The starting design was a 63-residue minibinder whose three helices lay against a response regulator transcription factor from Saprospirales. All structures and binding effects described here were inferred by computation, not observed.

The target sequence was: MNMDTVRVIIADDHQLFIEGIKTILGRANTFNFEIIGEAHSGKDLLELLKESQPDLLLLDLNMPDGDGLNMLSIIKKKYKDILILAVTMYDEVKLVRTAFSEDVDGYILKSTGKLELLEAISEILDGGRFFGEGVKIHILPEDEREAKPSKFDDKFVKKYNLTKREVEILRLITLAMSNKEIAKKLFISDQTVSVHRKNIMRKLQVSNTAALIKMAYDNSLV

The binder began as: MSEQFRRLINLLIEVMAEIRGDRPRVARRVRRIYRELKEERGDRLTPEAFVAAVIPFLLPRRQ

The two are predicted to dock like this:
Amino acid sequence: MNMDTVRVIIADDHQLFIEGIKTILGRANTFNFEIIGEAHSGKDLLELLKESQPDLLLLDLNMPDGDGLNMLSIIKKKYKDILILAVTMYDEVKLVRTAFSEDVDGYILKSTGKLELLEAISEILDGGRFFGEGVKIHILPEDEREAKPSKFDDKFVKKYNLTKREVEILRLITLAMSNKEIAKKLFISDQTVSVHRKNIMRKLQVSNTAALIKMAYDNSLV
Amino acid sequence: MSEQFRRLINLLIEVMAEIRGDRPRVARRVRRIYRELKEERGDRLTPEAFVAAVIPFLLPRRQ
Repeated sequence: MNMDTVRVIIADDHQLFIEGIKTILGRANTFNFEIIGEAHSGKDLLELLKESQPDLLLLDLNMPDGDGLNMLSIIKKKYKDILILAVTMYDEVKLVRTAFSEDVDGYILKSTGKLELLEAISEILDGGRFFGEGVKIHILPEDEREAKPSKFDDKFVKKYNLTKREVEILRLITLAMSNKEIAKKLFISDQTVSVHRKNIMRKLQVSNTAALIKMAYDNSLV
Repeated sequence: MSEQFRRLINLLIEVMAEIRGDRPRVARRVRRIYRELKEERGDRLTPEAFVAAVIPFLLPRRQ
């Protein structure tokens, strides 16, 4: 990662903010940042992206000429490899929720300091997702997520020859239910739960609960 | 905080630290998500909703 060049576009209608970002990135010692373009509106950004696609886009969601959220959706659909760090003046719950649902890679306030900015960029370049300290974590509609049960991919279930009961128990394990709690919920003995857990671990070829959960998330979760 | 949520927080931290490293950072993020959701939802917060909120932050999306 050191010595890697990261090509950056900054989209914001405030030139002083853009210059501040360029100064911060120019002094960074984590990556070699190359500013390949600046856009002062959503329209200008879309035109710029036709000619030059960055590795990283710093995007102000409040720019004039366009709904920042519509532009985010367009860019994510058309330029899937561009990492987007959304920047905003205020923590607006609706804006944060929608940006998260559009699969933005990071979201920070413009008021954040240089250390958090560089941390956010490093995290999203590593494939993570970053929400700044001042950004509230009410990103997805809770009612919609609470109403949906966990599902395992039919291919995953078939590949590992999991029984219907084993799938049911695996789901409860991913919610950190104890064997006793699972036994109560399913009206079976603690010993029966232990046997099923051992069988699941054997079928998935894992030796501990953390590995089991990672396997389940990697292969079967929404 | 209930026993199940305590175990779930610890489990998610363990899994995500194995994937991403930097256990203190992972722990701060998982606990922050719990705290904010609990403040907003109170007793209506479910384990399913909490897991769903944590996964996008901690699992790699680029492979």

Helix 1 set leucines and a valine against target Leu175, Ala176, Ile213 and their neighbours. Helix 2 offered arginines to target Glu119 and Glu123, helix 3 reached target Phe100 and Tyr217, and the tail paired with target Asp103 and Asp105. Each round changed the best design so far, the parent sequence.

Round 1 tried E39K/P56F, and the predicted effect on binding was an improvement. Binder Pro56 had touched target Phe100; Phe56 also reached Arg129 and Leu140 and formed a backbone hydrogen bond with Arg129. Phenylalanine offers a broad ring and the backbone NH that proline lacks. Binder position 39 had no lasting contact either way, so Phe56 was the likelier contributor, though not tested alone. Both changes were kept.

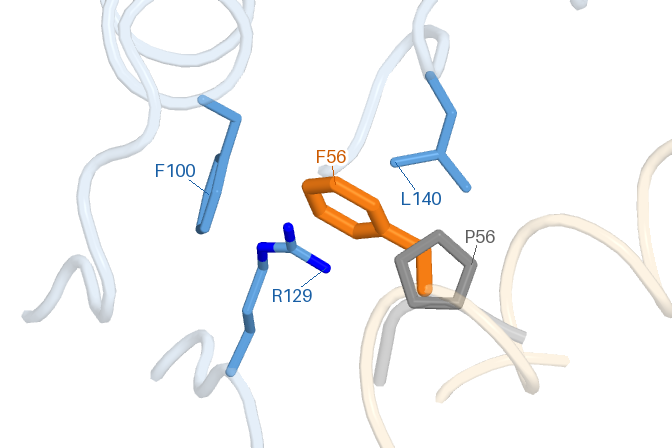
P56F is shown with target Phe100, Arg129 and Leu140, the old side chain in gray, the new in orange and target residues in blue. The close-ups each come from a single predicted structure, whose polar contacts are dashed; the discussion ignores those that don't recur across predictions.

Given E36R/E40Q in round 2, expected binding was diminished. Binder Arg36 hydrogen-bonded to the target backbone between Phe131 and Val135 but gave up packing on Ile137, while Gln40 moved from target His138 to Ile137. Packing lost by binder Arg32, Arg41 and Phe56 may have outweighed the new bonds. The parent sequence stayed.

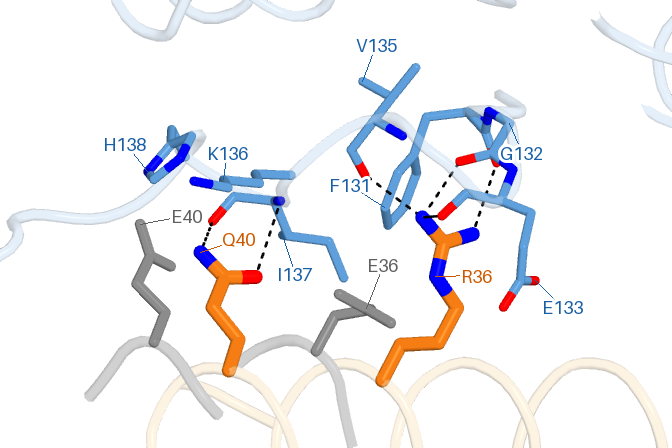
E36R/E40Q is shown along the target loop from Phe131 to His138.

In round 3, the E36R/L59A variant was predicted to bind about as well as the parent sequence. Binder Arg36 again exchanged target Ile137 for backbone hydrogen bonds, and Ala59 settled against target Tyr217, which Leu59 had only grazed. Gains along helix 1 perhaps balanced losses elsewhere. Neither change was adopted.

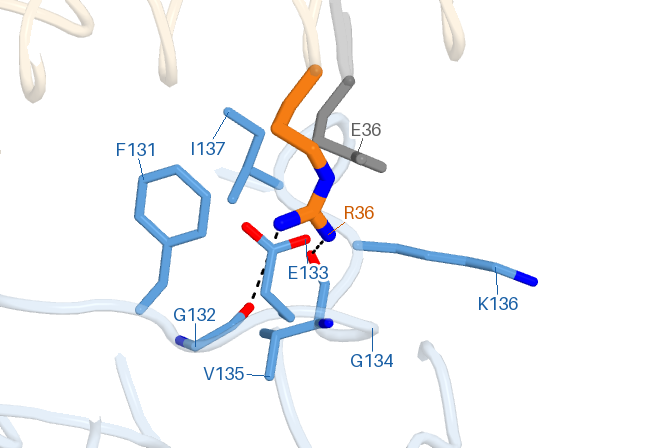
E36R is shown beside target Phe131, Gly132, Val135 and Ile137.

Round 4's V15L/F57W led to a large loss of predicted affinity. Binder Val15 had nestled among target Ala210, Ile213 and Lys214, and Phe57 against target Phe100, Arg129, Phe131 and Ile137. The variant could not be placed reliably, leaving no new contacts to read. Either larger side chain might have overfilled a snug site, and the pair was dropped.

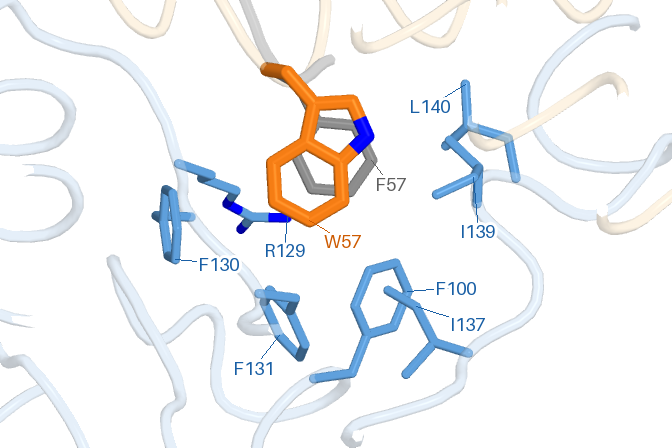
F57W is shown among target Phe100, Arg129, Phe131 and Ile137.

After R41N/F56D/R61K in round 5, computed affinity was far lower. Binder Asp56 formed a salt bridge with target Arg129 but surrendered the ring's contacts with Phe100 and Leu140. Binder Lys61 held target Asp103, yet lost Asp105 and the hydrogen bonds to Gly127 and Gly128. Binder Asn41 still touched target Ile139, so the other two changes seemed likelier causes. None was kept.

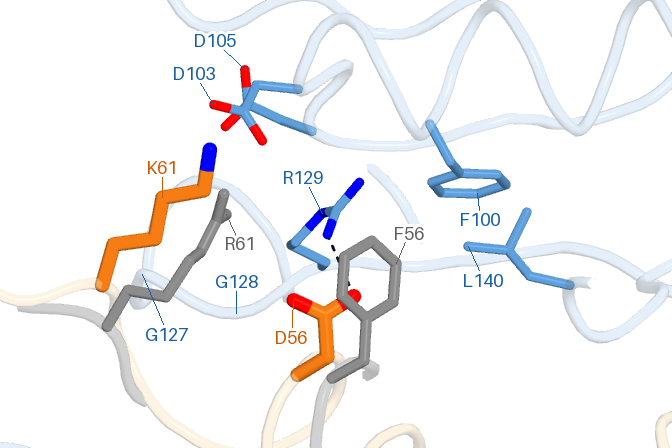
R61K and F56D are shown with target Phe100, Asp103, Asp105 and Arg129.

In round 6, the M16F form was modelled as roughly on a par with the parent sequence. Binder Met16 had no stable partner, whereas Phe16 rested on target Tyr217. That aromatic contact brought no evident benefit here, and methionine stayed.

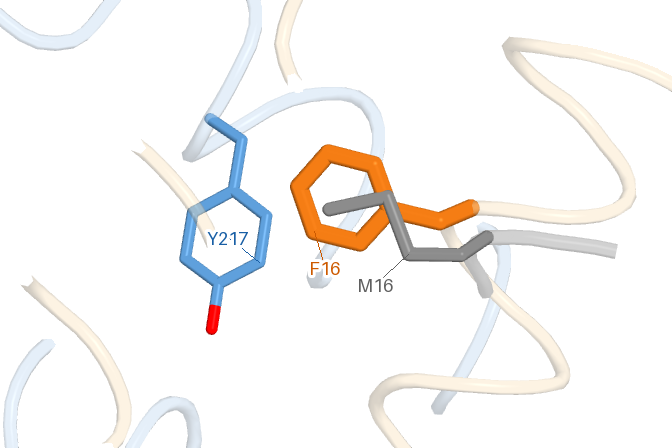
M16F is shown next to target Tyr217.

Round 7 introduced L12Y/R29Q/E36R, and the computed effect was better binding. Binder Tyr12 retained leucine's contact with target Tyr217, added Ile213 and hydrogen-bonded to the backbone of Thr174, as a ring tipped with a hydroxyl can. Binder Gln29 traded arginine's contacts, including a salt bridge with target Glu123, for a hydrogen bond to Glu119. Binder Arg36 engaged the target loop's backbone and Glu133. All three were carried forward, with their separate contributions unresolved.

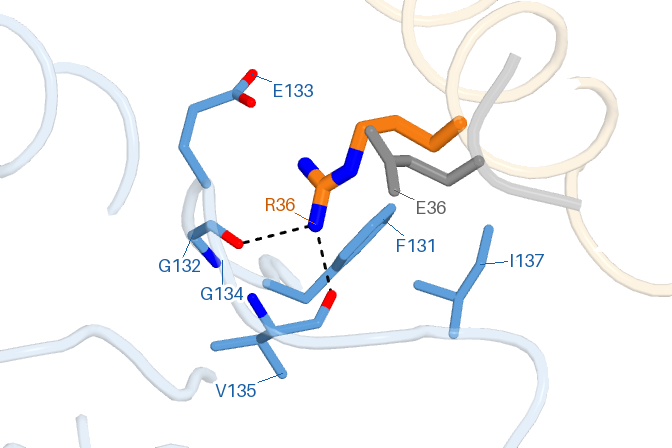
E36R is shown with target Phe131, Gly132, Glu133 and Val135.

With E40Q/L59A in round 8, binding was expected to improve. Binder Gln40 kept a hydrogen bond to the backbone of target Ile137 while releasing Lys136 and His138. Binder Ala59 met target Tyr217, where Leu59 had merely brushed Gly127, and helix 1 gained packing. Each change had appeared in a discarded variant, so their value apparently depended on the surrounding sequence. Both joined the parent sequence.

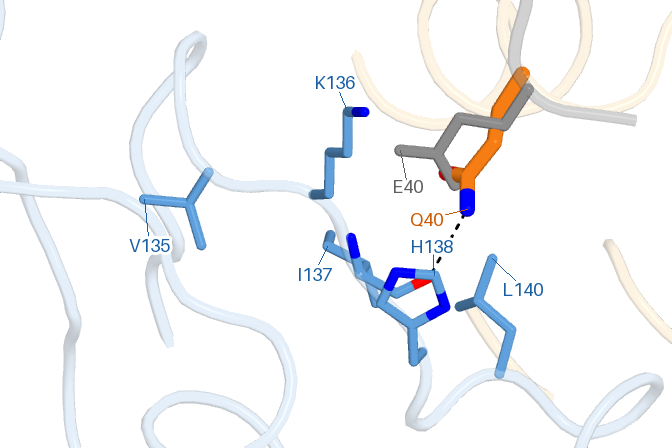
E40Q is shown beside target Lys136, Ile137 and His138.

In round 9, the R7M/L58R variant was predicted to bind far more weakly. Binder Met7 lost arginine's salt bridge with target Glu181 and its hydrogen bond to Ala176. Binder Arg58 gained a salt bridge with target Glu123, which Leu58 had scarcely reached. That leucine may have supported the binder's own core, although the contacts could not establish this. The pair was discarded.

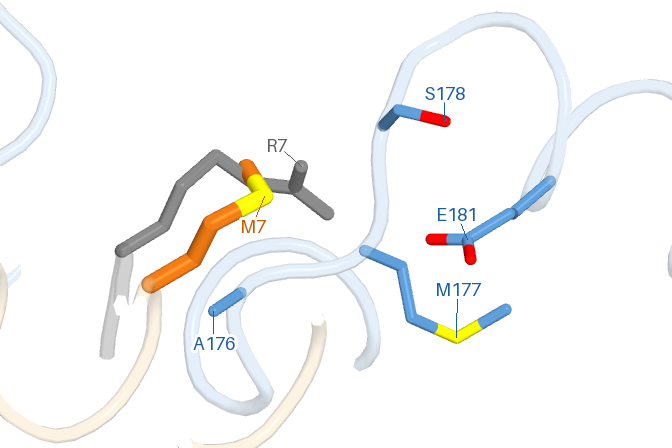
R7M is shown near target Ala176 and Glu181.

Round 10 returned to M16F, which gave a gain in predicted affinity. Binder Phe16 again replaced an unengaged methionine and leaned on target Tyr217, and binder Val15 picked up target Lys214. The same change had been neutral earlier; perhaps Tyr12 and Ala59, since added to the binder, had reshaped the packing in this area. Phe16 was kept.

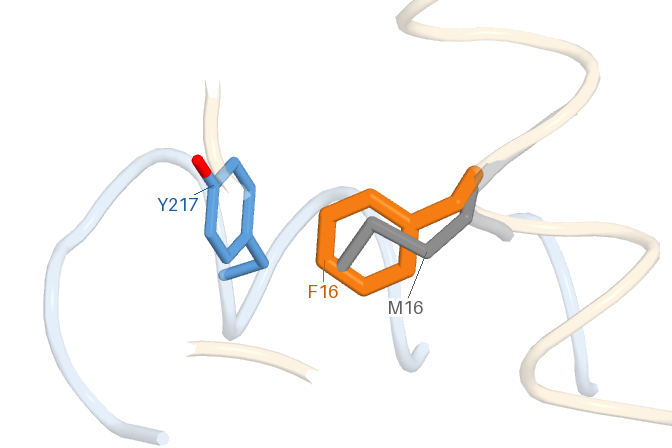
M16F is shown with target Tyr217.

After E18L/A52E/I55V in round 11, modelled affinity was lower. Binder Leu18 added target Ala210 to its contact with Lys214, and position 52, previously free, paired with target Arg145. The shorter binder Val55 held target Tyr217 but lost Val222. That loss, or a charge replacing the small alanine, may have outweighed the additions. The parent sequence stood.

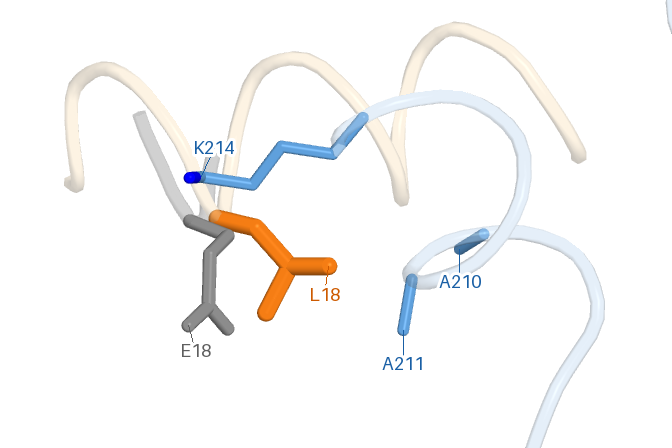
E18L is shown against target Ala210, Ala211 and Lys214.

In round 12, the R31E form performed much like the parent sequence in the prediction. Neither residue at binder position 31 held on to the target, which probably explained why reversing the charge mattered so little. Arg31 remained.

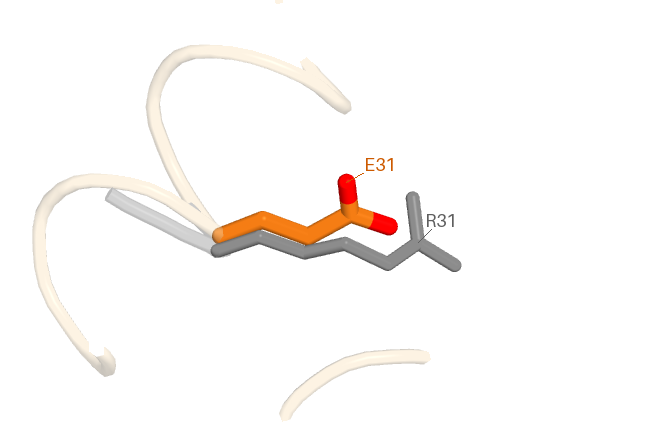
R31E is shown with no target residue close enough to draw.

Round 13 tested R23S/A52E, and the predicted effect on binding was a reduction. Neither binder position had a persistent target contact before or after, so direct contacts did not explain it. Glu52 had now featured in two weaker variants, which cast suspicion on it without isolating it. Both changes were left behind.

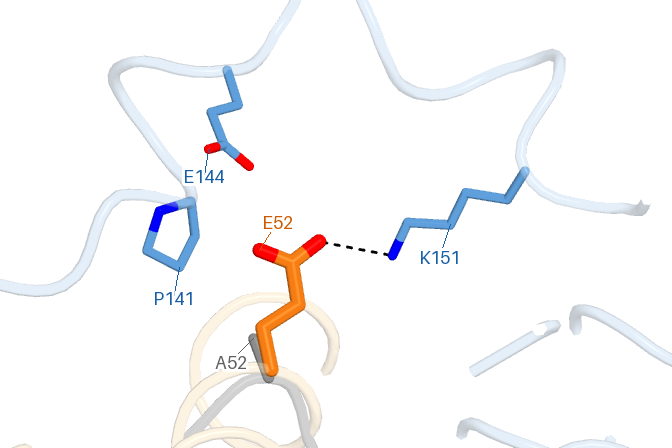
A52E is shown near target Pro141, Glu144 and Lys151.

Given Y12L/F56Y in round 14, expected binding was greatly diminished. Binder Leu12 lost tyrosine's hold on target Thr174 and Ile213, and binder Phe16 came away from target Tyr217. Binder Tyr56 preserved phenylalanine's contacts. This pointed toward position 12, though burying the new hydroxyl at 56 could also have been costly. The parent sequence was retained.

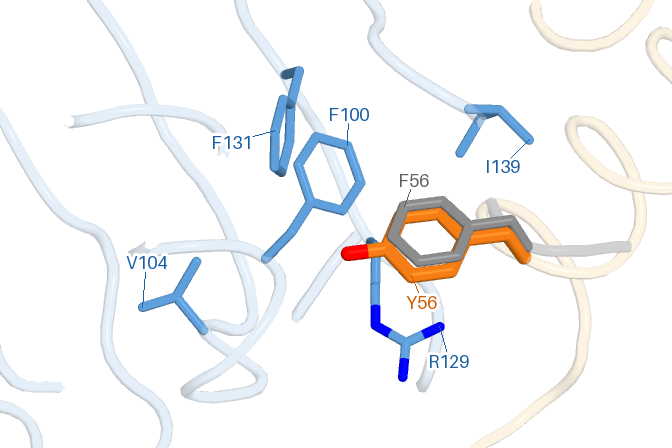
F56Y is shown among target Phe100, Arg129 and Ile139.

In round 15, the R7A/R36L variant was computed to bind about the same, and was not adopted. Binder Ala7 lost the bonds to target Ala176 and Glu181, while Leu36 kept packing on target Phe131 and Glu133 without arginine's backbone hydrogen bonds. A new salt bridge from binder Lys39 to target Glu133 may have compensated. Neither arginine looked indispensable, making L58R the stronger suspect in round 9.

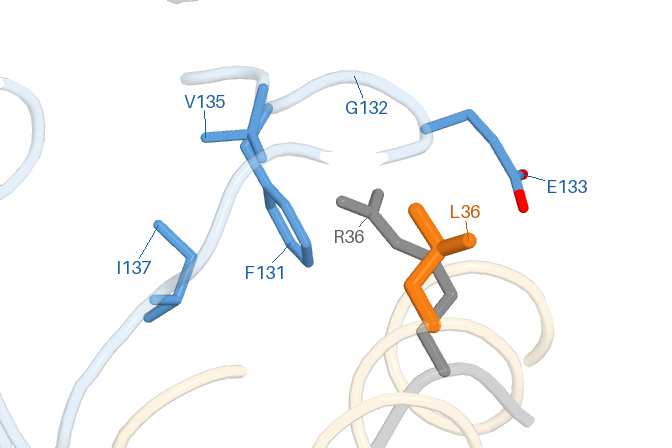
R36L is shown beside target Phe131, Glu133 and Ile137.

The best design overall came from round 10. It carried L12Y/M16F/R29Q/E36R/E39K/E40Q/P56F/L59A and was predicted to bind far better than the start, with a confidently modelled interface.

Its sequence was: MSEQFRRLINLYIEVFAEIRGDRPRVARQVRRIYRRLKKQRGDRLTPEAFVAAVIFFLAPRRQ

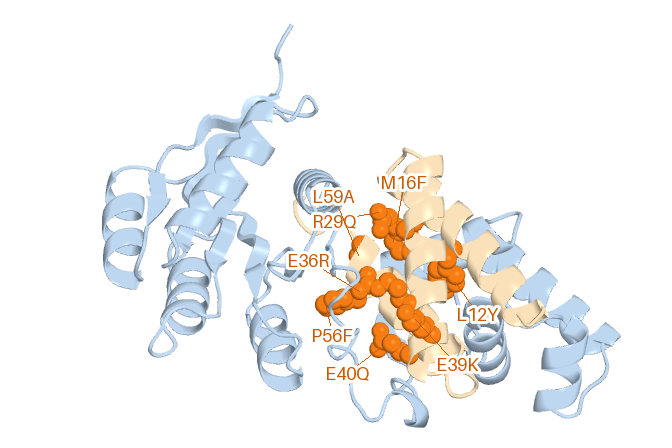
The whole final complex is shown with the target in pale blue, the binder in pale orange and side chains that differ from the start as orange spheres.

Taken together, the predictions favored a binder that covered two largely hydrophobic patches. Around target Ile213 and Tyr217, that meant binder Leu11, a compact Val15, an aromatic Phe16, Ile55 and a small Ala59, with Tyr12 also bonding to the target backbone. Around target Phe100, Arg129 and Phe131, it meant phenylalanines at binder positions 56 and 57, combining packing with backbone hydrogen bonds. At the edges, the favored design set Arg61 against the target's aspartates and Arg36 and Gln40 against exposed target backbone, although positions 7 and 36 tolerated nonpolar replacements together.

The predictions disfavored variants with extra bulk at binder positions 15 and 57, charges at 52, 56 or 58, or leucine in place of Tyr12, though each warning came from combined changes. New salt bridges repeatedly failed to rescue such variants, so the modelled preference was for well-fitted nonpolar packing supported by hydrogen bonds to the target backbone.